The target is an exo-alpha-sialidase from Methylophilaceae, and the binder is a 93-residue minibinder.

Target sequence: MLLAAIPAHAQDCPAALRAEARDASGVVYQFWPVRLANEVQDLVMASPAAPDQIRRVTYGGSREAGCHFQALAMAHGGDWGWHLAWSSARGVFYARMDGAAWVSSPPKRFSRNSAKQIEFSLDGPLQLRWQEEGAAETRSVSSEDEGRNWSEPLALPGN

Starting binder sequence: MLTKEEKKKKFLEIIRLARELIDKDENVEVYQIEEDDSFITIIPIPSLGLTLIQYGNKNDDDYEIKYKGRTFKSESLSDEDIEFLLSVLEKNL

The two are predicted to dock like this:
């Protein structure tokens, strides 16, 4: 029954397409693609420590074959929640996930171009960085308010 | 009589329960309307006659529930509305 199992990783996606982060107590959470029963491929998050508490992050609704996602990133942030980011053929996206209510925000798009690589930084203000397909440069956005508002994208020099 | 803060907390709980039902229901269809670089997400739950609506670029209170012709928002909920919505959702979990 569903109470004891985490949904299987979407078979059309690379098994390595998965992000991981720890909450303030050190509990591991993971973020990965699944193919839902209505054949929609979307992203979920859960902790292996609480496999009956699976939270759907995206509601994108595509039923096309193949893997819809190219890169994922995850960070525990702020007072109570999660920062989640992903890339697909339609761009680079971000959502917040409330750690108390377990409700994700609708996505915010930072680029209409896909990215092969995406990551958060928490060394200063919250920062999302990504490298678009075919680009040498890294792009970034920053937030001073835990992902509610973001700067304009900046291109950073490559290596 | 619930305070404003207690009503907001209860409304977030209602939203959480609704999302649990959505995530368990294999027949739920999700619609997203793109507005600039943000989205409005509309999730009908036909078995309950309930629709969850989320608005991008808004505060933590970015949700509405439509149920049998009525619209419920955190800023306009009565104590009776909260009790009613919780009852509907809890019975279906």
């Amino acid at each position: 029954m569903l109470l004891a199992a985490i949904p299987a990783h979407a078979q059309d996606c690379p098994a390595a397409l998965r992000a991981e982060a720890r909450d303030a107590s050190g509990v591991v959470y993971q973020f990965w693609p699944v193919r839902l029963a209505n054949e929609v491929q979307d992203l979920v998050m859960a902790s292996p420590a609480a496999p009956d508490q699976i939270r759907r992050v995206t509601y994108g609704g595509s039923r096309e074959a193949g893997c819809h996602f190219q890169a994922l990133a995850m960070a525990h942030g702020g007072d109570w929640g999660w920062h989640l980011a992903w890339s697909s053929a339609r761009g680079v996206f971000y959502a917040r996930m409330d750690g108390a209510a377990w409700v994700s925000s609708p996505p915010k798009r930072f680029s209409r171009n896909s990215a092969k690589q995406i990551e958060f930084s928490l060394d200063g203000p919250l920062q999302l960085r990504w490298q678009e397909e075919g680009a040498a440069e890294t792009r970034s956005v920053s937030s001073e308010d835990e992902g509610r508002n973001w700067s304009e994208p900046l291109a950073l020099p490559g290596n | 009589m619930l305070t404003k803060e207690e009503k907001k907390k209860k409304f977030l709980e209602i939203i959480r329960l609704a999302r649990e039902l959505i995530d368990k229901d294999e027949n739920v269809e999700v619609y997203q309307i793109e507005e600039d670089d943000s989205f409005i997400t509309i999730i009908p739950i036909p078995s309950l006659g309930l629709t969850l609506i989320q608005y991008g670029n808004k505060n933590d209170d970015d949700y509405e529930i439509k149920y049998k012709g009525r619209t419920f928002k955190s800023e306009s909920l009565s104590d009776e509305d909260i009790e009613f919505l919780l009852s509907v959702l809890e019975k279906n979990l």

Every structure and every change in binding described here was computed by a model that scores predicted interfaces; nothing was measured.

The first variant changed F to W at position 39, T to H at position 41 and Q to L at position 54. Predicted affinity decreased, and the starting design stayed the running best. In that design F39, on strand 2, lay against the target's F93 and P107, while its neighbor T41 only grazed Y59. On strand 3, the side chain of Q54 hydrogen-bonded to the backbone of the target's S104 and rested on P106. The variant's own interface was not predicted reliably, so its new contacts are unknown. One plausible factor is that leucine, being nonpolar, could not replace glutamine's hydrogen bond.

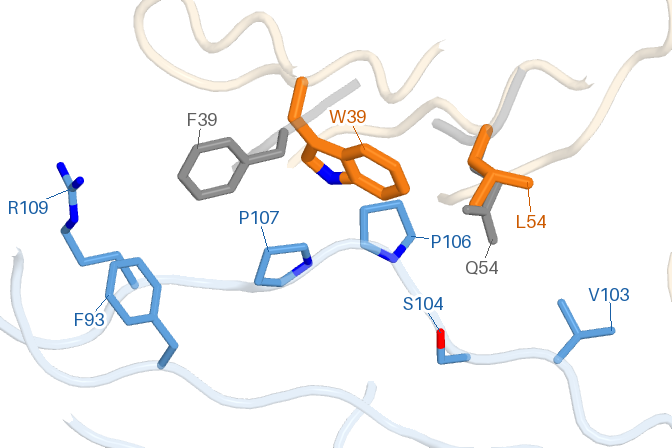
Close-up of F39W and Q54L laid onto the earlier design's pose, with old side chains in gray, new ones in orange and target residues, including F93, S104, P106 and P107, in blue. Only one of the repeated predictions is pictured each time, with dashes for its possible hydrogen bonds; some don't hold up in repeat predictions, and the text doesn't count them.

Next came I to M at position 15, D to F at position 36 and D to K at position 37. Predicted binding was essentially unchanged, and the swaps were not kept. M15, on helix 1, made fuller contact with the target's V103 than isoleucine had. In the loop after strand 1, D37 had formed a salt bridge with the target's R112; K37 paired with E152 instead and kept the backbone hydrogen bond to R109. Elsewhere, Y63 lost its contacts with V103 and S104. The level result may reflect one charge pairing standing in for another.

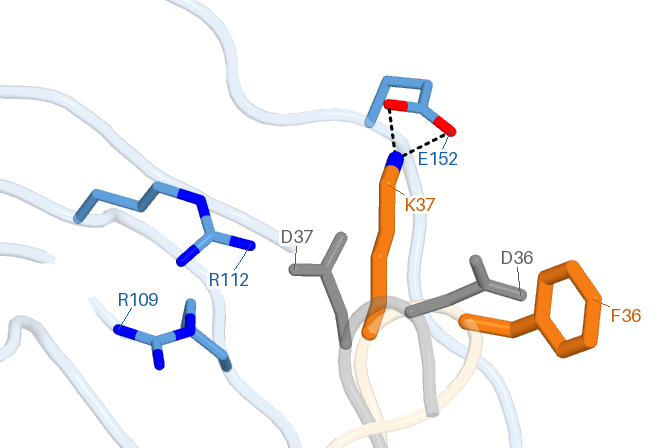
Close-up of D37K and D36F beside the target's R109, R112 and E152.

The third variant combined E to L at position 34, I to K at position 43 and Y to V at position 63. It was disfavored by the calculation, so the starting design remained the running best. E34, on strand 1, had formed salt bridges with the target's R109 and R112. I43, on strand 2, had covered Y59, and Y63, on strand 4, had rested on V103 and hydrogen-bonded through its side chain to the backbone of S104. No dependable interface was predicted for the variant. A likely contributor is that leucine carries no charge to offer the two arginines, though the three swaps cannot be separated.

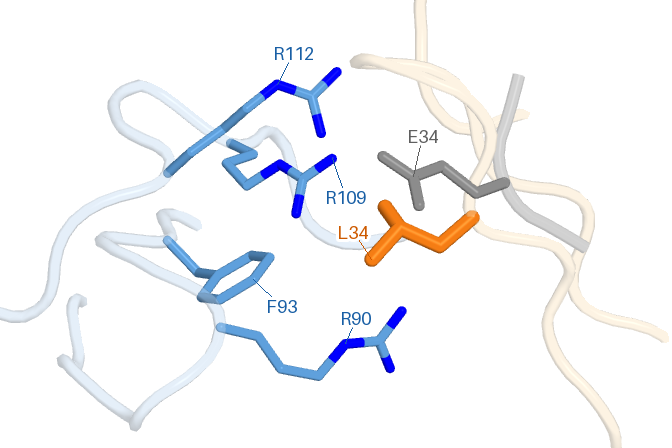
Close-up of E34L near the target's R90, F93, R109 and R112.

R to I at position 19 and D to G at position 62 were then tried together. Predicted affinity increased greatly, and both swaps were carried forward. R19, on helix 1, had hydrogen-bonded to the target's R56, Y59 and S104 and lain against Y59 and V103. I19 kept only the contact with Y59, where I22 now joined it. E34 gained a salt bridge with R90. G62, on strand 4, touched P106 only lightly. A nonpolar side chain may suit the aromatic face of Y59 better than a charged one, even at the cost of hydrogen bonds, but the share owed to D62G is unknown.

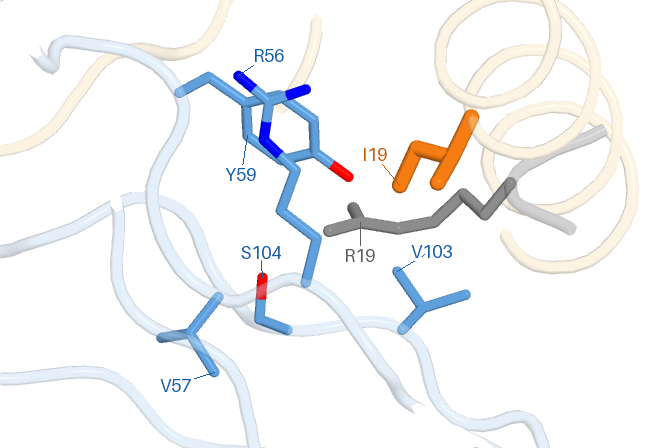
Close-up of R19I near the target's R56, Y59, V103 and S104.

On this new background, the swaps were I to L at position 19, Q to E at position 32 and D to E at position 61. Predicted binding was stronger, and all three became part of the running best. L19 still lay against the target's Y59. On strand 1, Q32 had only brushed G60 and R90, whereas E32 formed a salt bridge with R90. On strand 4, E61 kept the salt bridges to R96 and K108 and the contact with P106 that D61 had made. The clearest new feature was the opposite-charge pair at R90, which may account for part of the gain.

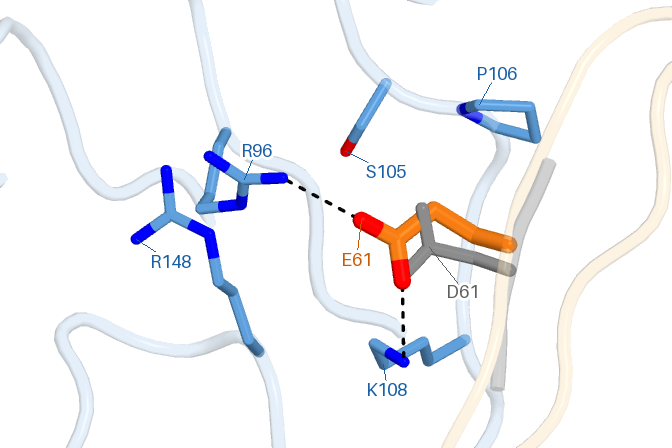
Close-up of D61E near the target's R96, P106 and K108.

The following variant took E to D at position 32 and F to L at position 39. The calculation saw no real difference, and the running best stood. D32 preserved the salt bridge with the target's R90, although E34 lost its own link to that arginine. L39 still covered F93 but exchanged P107 for R109. Both swaps conserved the type of side chain, acidic for acidic and nonpolar for nonpolar, which may be why so little changed.

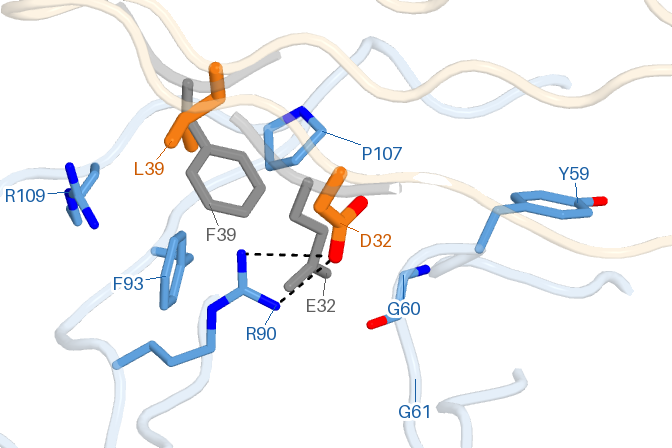
Close-up of F39L and E32D near the target's R90, F93, P107 and R109.

V to A at position 28, Y to I at position 31 and P to R at position 44 followed. Predicted affinity decreased sharply, and none was kept. V28, in the loop before strand 1, had lightly touched the target's R63, and A28 did not. Neither Y31 nor P44 had met the target, and their replacements did not either. Nearby, E29 lost its salt bridge with R63 and E26 its contact with N38. These losses may have contributed, but the contacts do not show which swap was responsible.

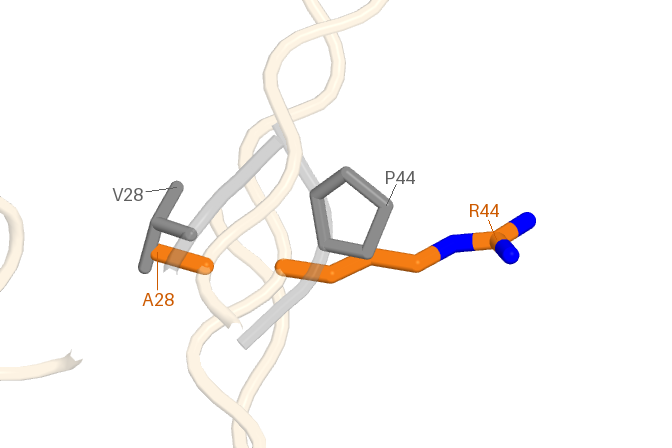
Close-up of V28A and P44R, with no target residue close enough to be drawn.

Another variant joined E to D at position 26, E to K at position 34 and Y to V at position 55. It was strongly disfavored by the calculation, leaving the running best in place. E26 had rested on the target's N38, and Y55, on strand 3, had only grazed P106. E34 had been the busiest of the three, with salt bridges to R90, R109 and R112. The variant's interface could not be placed reliably, but a lysine set among three arginines would be expected to meet repulsion.

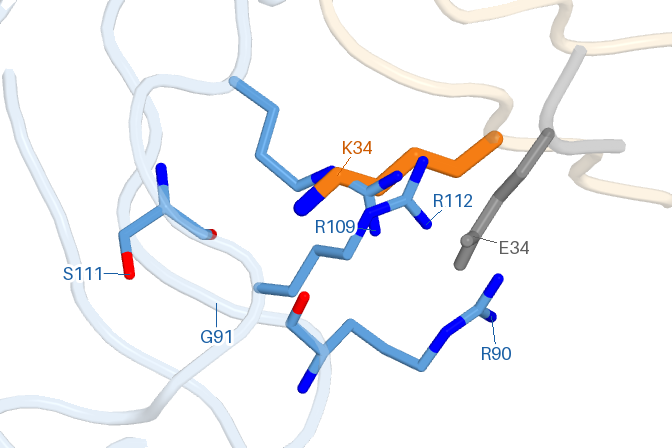
Close-up of E34K laid onto the earlier design's pose, near the target's R90, R109 and R112.

Then L became S at position 12 and Y became G at position 55. Predicted binding was far weaker, and the running best was unchanged. L12, on helix 1, had lain against the target's A101; S12 made only slight contact with A101 and V103. G55 touched P106 as lightly as Y55 had. V30 also moved off G60 and G61 and onto Y59. Serine is smaller and more polar than leucine, which probably left A101 poorly covered, though Y55G may have added to the loss.

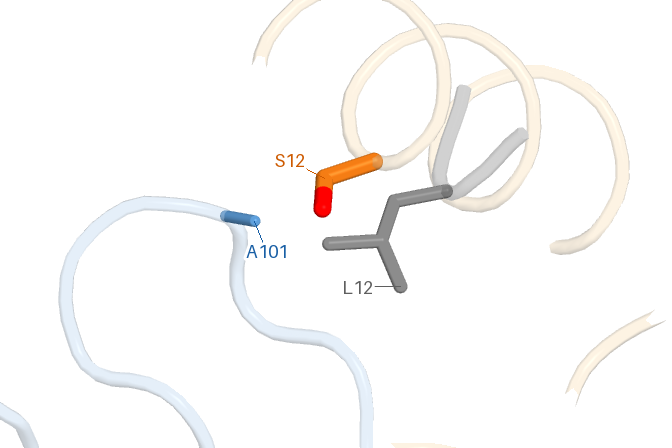
Close-up of L12S at the target's A101.

Position 12 was changed again, L to Q, along with I to Y at position 43. Predicted affinity fell by a large margin, and neither swap was retained. Q12 still lay against the target's A101, and Y43 still covered Y59. Around them, I22 lost its contact with Y59, V30 its contact with G61 and E34 its packing against R109. Glutamine's polar end may be a poor match for the nonpolar A101, but the contacts do not divide the blame between the two positions.

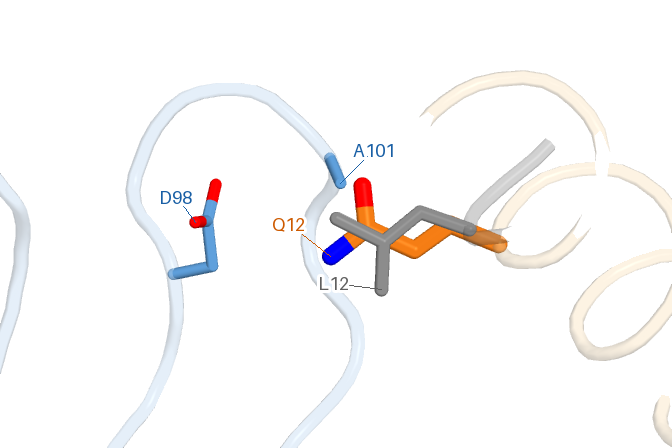
Close-up of L12Q near the target's D98 and A101.

R to N at position 16 was paired with G to L at position 62. The calculation strongly disfavored the pair, so the running best held. R16, on helix 1, had lain along the target's V103, and G62 had just touched P106. No trustworthy interface was predicted for the variant. The shorter asparagine may have covered V103 less well, but the leucine at 62 could equally have been at fault.

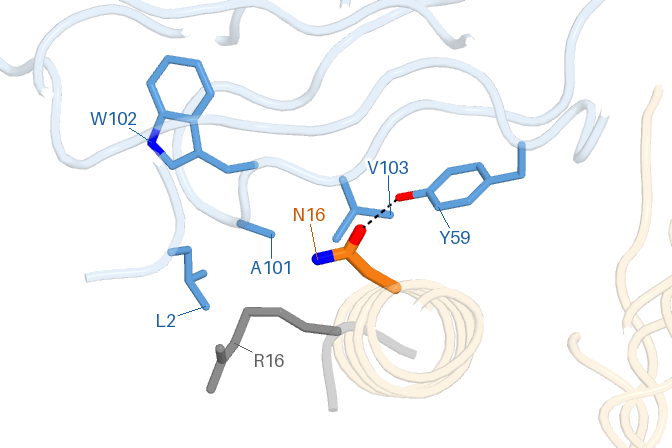
Close-up of R16N near the target's Y59, A101, W102 and V103.

The next swaps were D to L at position 23 and N to T at position 59. Predicted binding weakened greatly, and both were dropped. D23, on helix 1, had formed a salt bridge with the target's R56; L23 merely rested against it. N59, in the loop before strand 4, had lightly touched K108, R148, N149 and W150, and T59 reached none of them. V30 lost G60 and G61, and F39 lost F93. Removing the negative charge opposite R56 is a reasonable partial explanation.

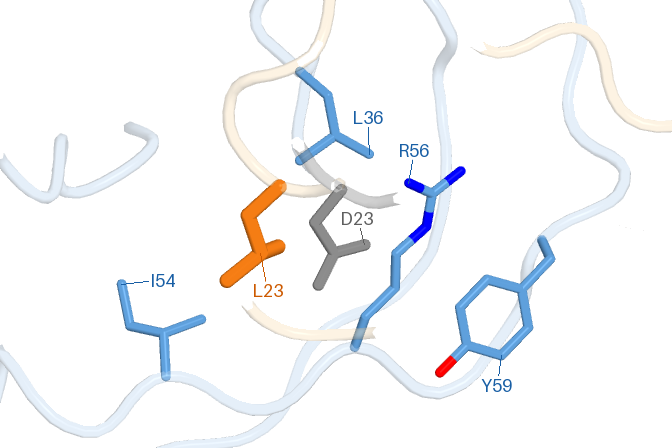
Close-up of D23L near the target's R56 and Y59.

R to S at position 16 came with Q to L at position 54. Predicted affinity was again much lower, and the running best did not change. S16 stayed against the target's V103 and gained a side-chain hydrogen bond to the backbone of A101, while L54 still rested on P106. Losses appeared elsewhere: K58 gave up its backbone hydrogen bond to K108, and E61 its contact with P106. Serine's small size may have reduced coverage around V103, but the direct contacts alone do not explain so large a drop.

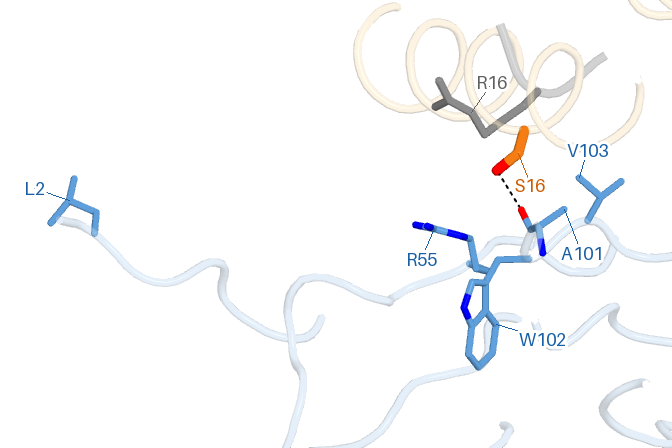
Close-up of R16S near the target's R55, A101, W102 and V103.

V to A at position 28 returned, this time with G to A at position 56. Predicted binding was stronger, and both swaps entered the running best. A28 made a backbone hydrogen bond to the target's R63. On strand 3, G56 had only brushed P107, whereas A56 lay against P106 and K108. V30 regained Y59, although E61 lost its salt bridge with R96. The added methyl group at 56 may have helped by supplying a little nonpolar surface. Since V28A had earlier accompanied a large loss, its effect evidently depended on its partners.

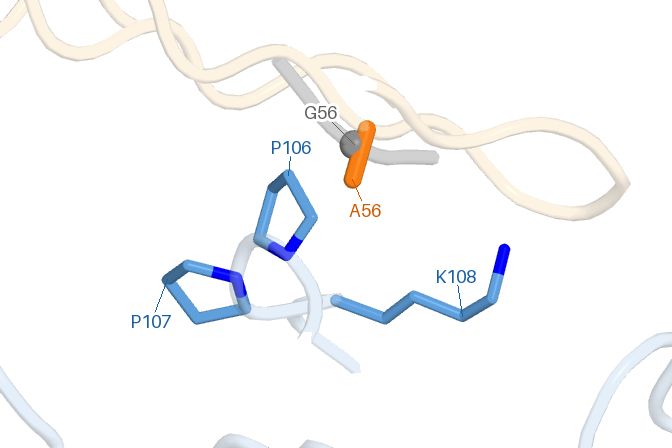
Close-up of G56A near the target's P106, P107 and K108.

I to F at position 22, V to H at position 30 and D to Y at position 36 were tested together. The calculation disfavored them, and the running best stayed as it was. F22 still covered the target's Y59. H30 kept V30's contacts with Y59, G60 and G61 and added side-chain hydrogen bonds to the backbones of Y59 and G61. Y36, however, lost the backbone hydrogen bond D36 had made to R112, and E34 lost its salt bridge with R90. These losses may have outweighed the new hydrogen bonds, but no single swap can be blamed.

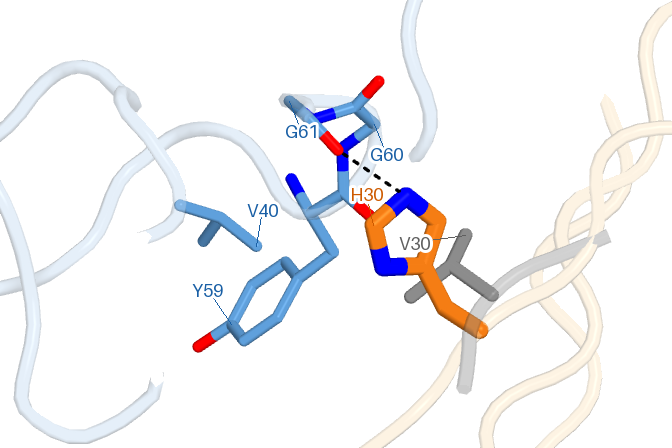
Close-up of V30H near the target's Y59, G60 and G61.

E to N at position 35, Y to R at position 55 and Y to F at position 63 made up another variant. Predicted affinity was about the same, and the swaps were not adopted. N35 made a backbone hydrogen bond to the target's R112, and R55 grazed P106 much as Y55 had. F63 stayed against V103 and P106 but lost the side-chain hydrogen bond to the backbone of S104. Keeping an aromatic ring at 63 may have preserved most of what mattered there.

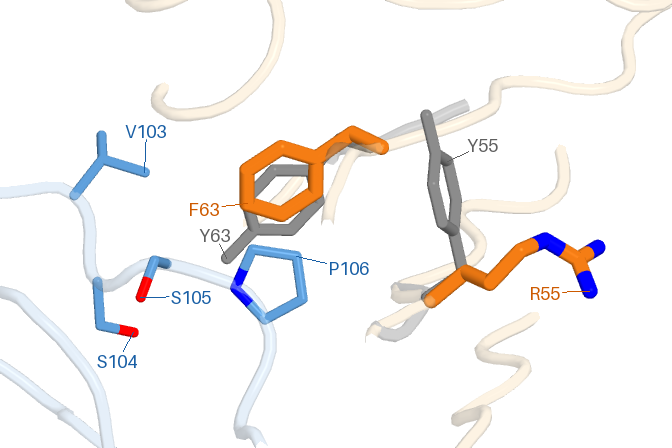
Close-up of Y63F and Y55R near the target's V103, S104 and P106.

That left the variant with V28A and G56A as the overall best, predicted to bind far more strongly than the starting design. It also carried L19, E32, E61 and G62 from the earlier gains.

Final binder sequence: MLTKEEKKKKFLEIIRLALELIDKDENAEVYEIEEDDSFITIIPIPSLGLTLIQYANKNDEGYEIKYKGRTFKSESLSDEDIEFLLSVLEKNL

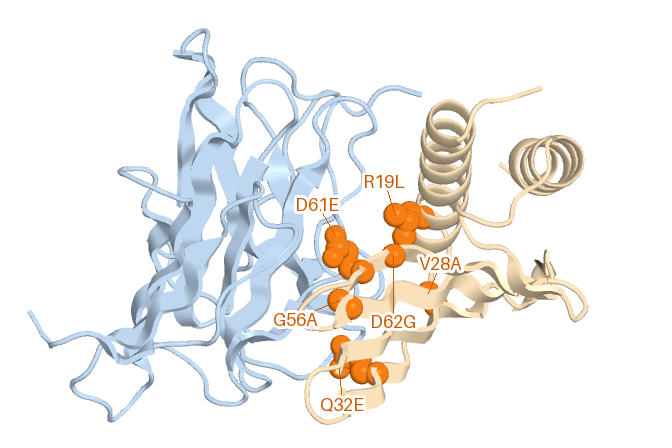
The whole final complex, with the target in pale blue, the binder in pale orange and the side chains that differ from the start as orange spheres.

For this target, the predictions favor a nonpolar patch on helix 1 flanked by acidic residues. Leucine at 12 covered A101 and V103, and both polar replacements came with large predicted losses. Leucine at 19 and isoleucine at 22 covered Y59, joined from strand 2 by isoleucine at 43; lysine and tyrosine at 43 both appeared in weaker variants. Arginine at 16 is best left alone, since asparagine and serine each accompanied a steep drop.

The target's arginines call for negative charge: aspartate at 23 for R56, an acid at 32 for R90, and glutamate at 34 for R90, R109 and R112. Leucine or lysine at 34 went with weaker predicted binding. Around P106, alanine at 56 and an aromatic residue at 63 fit the predictions, while position 39 accepted leucine as well as phenylalanine against F93. Glutamine at 54 is the safer choice, as leucine was in two losing variants.

The things to avoid are small or polar residues at 12, loss of acidic charge facing the arginines, and trading away nonpolar cover on Y59 simply to gain hydrogen bonds. Because every variant combined several swaps, these remain leanings at each position rather than isolated effects.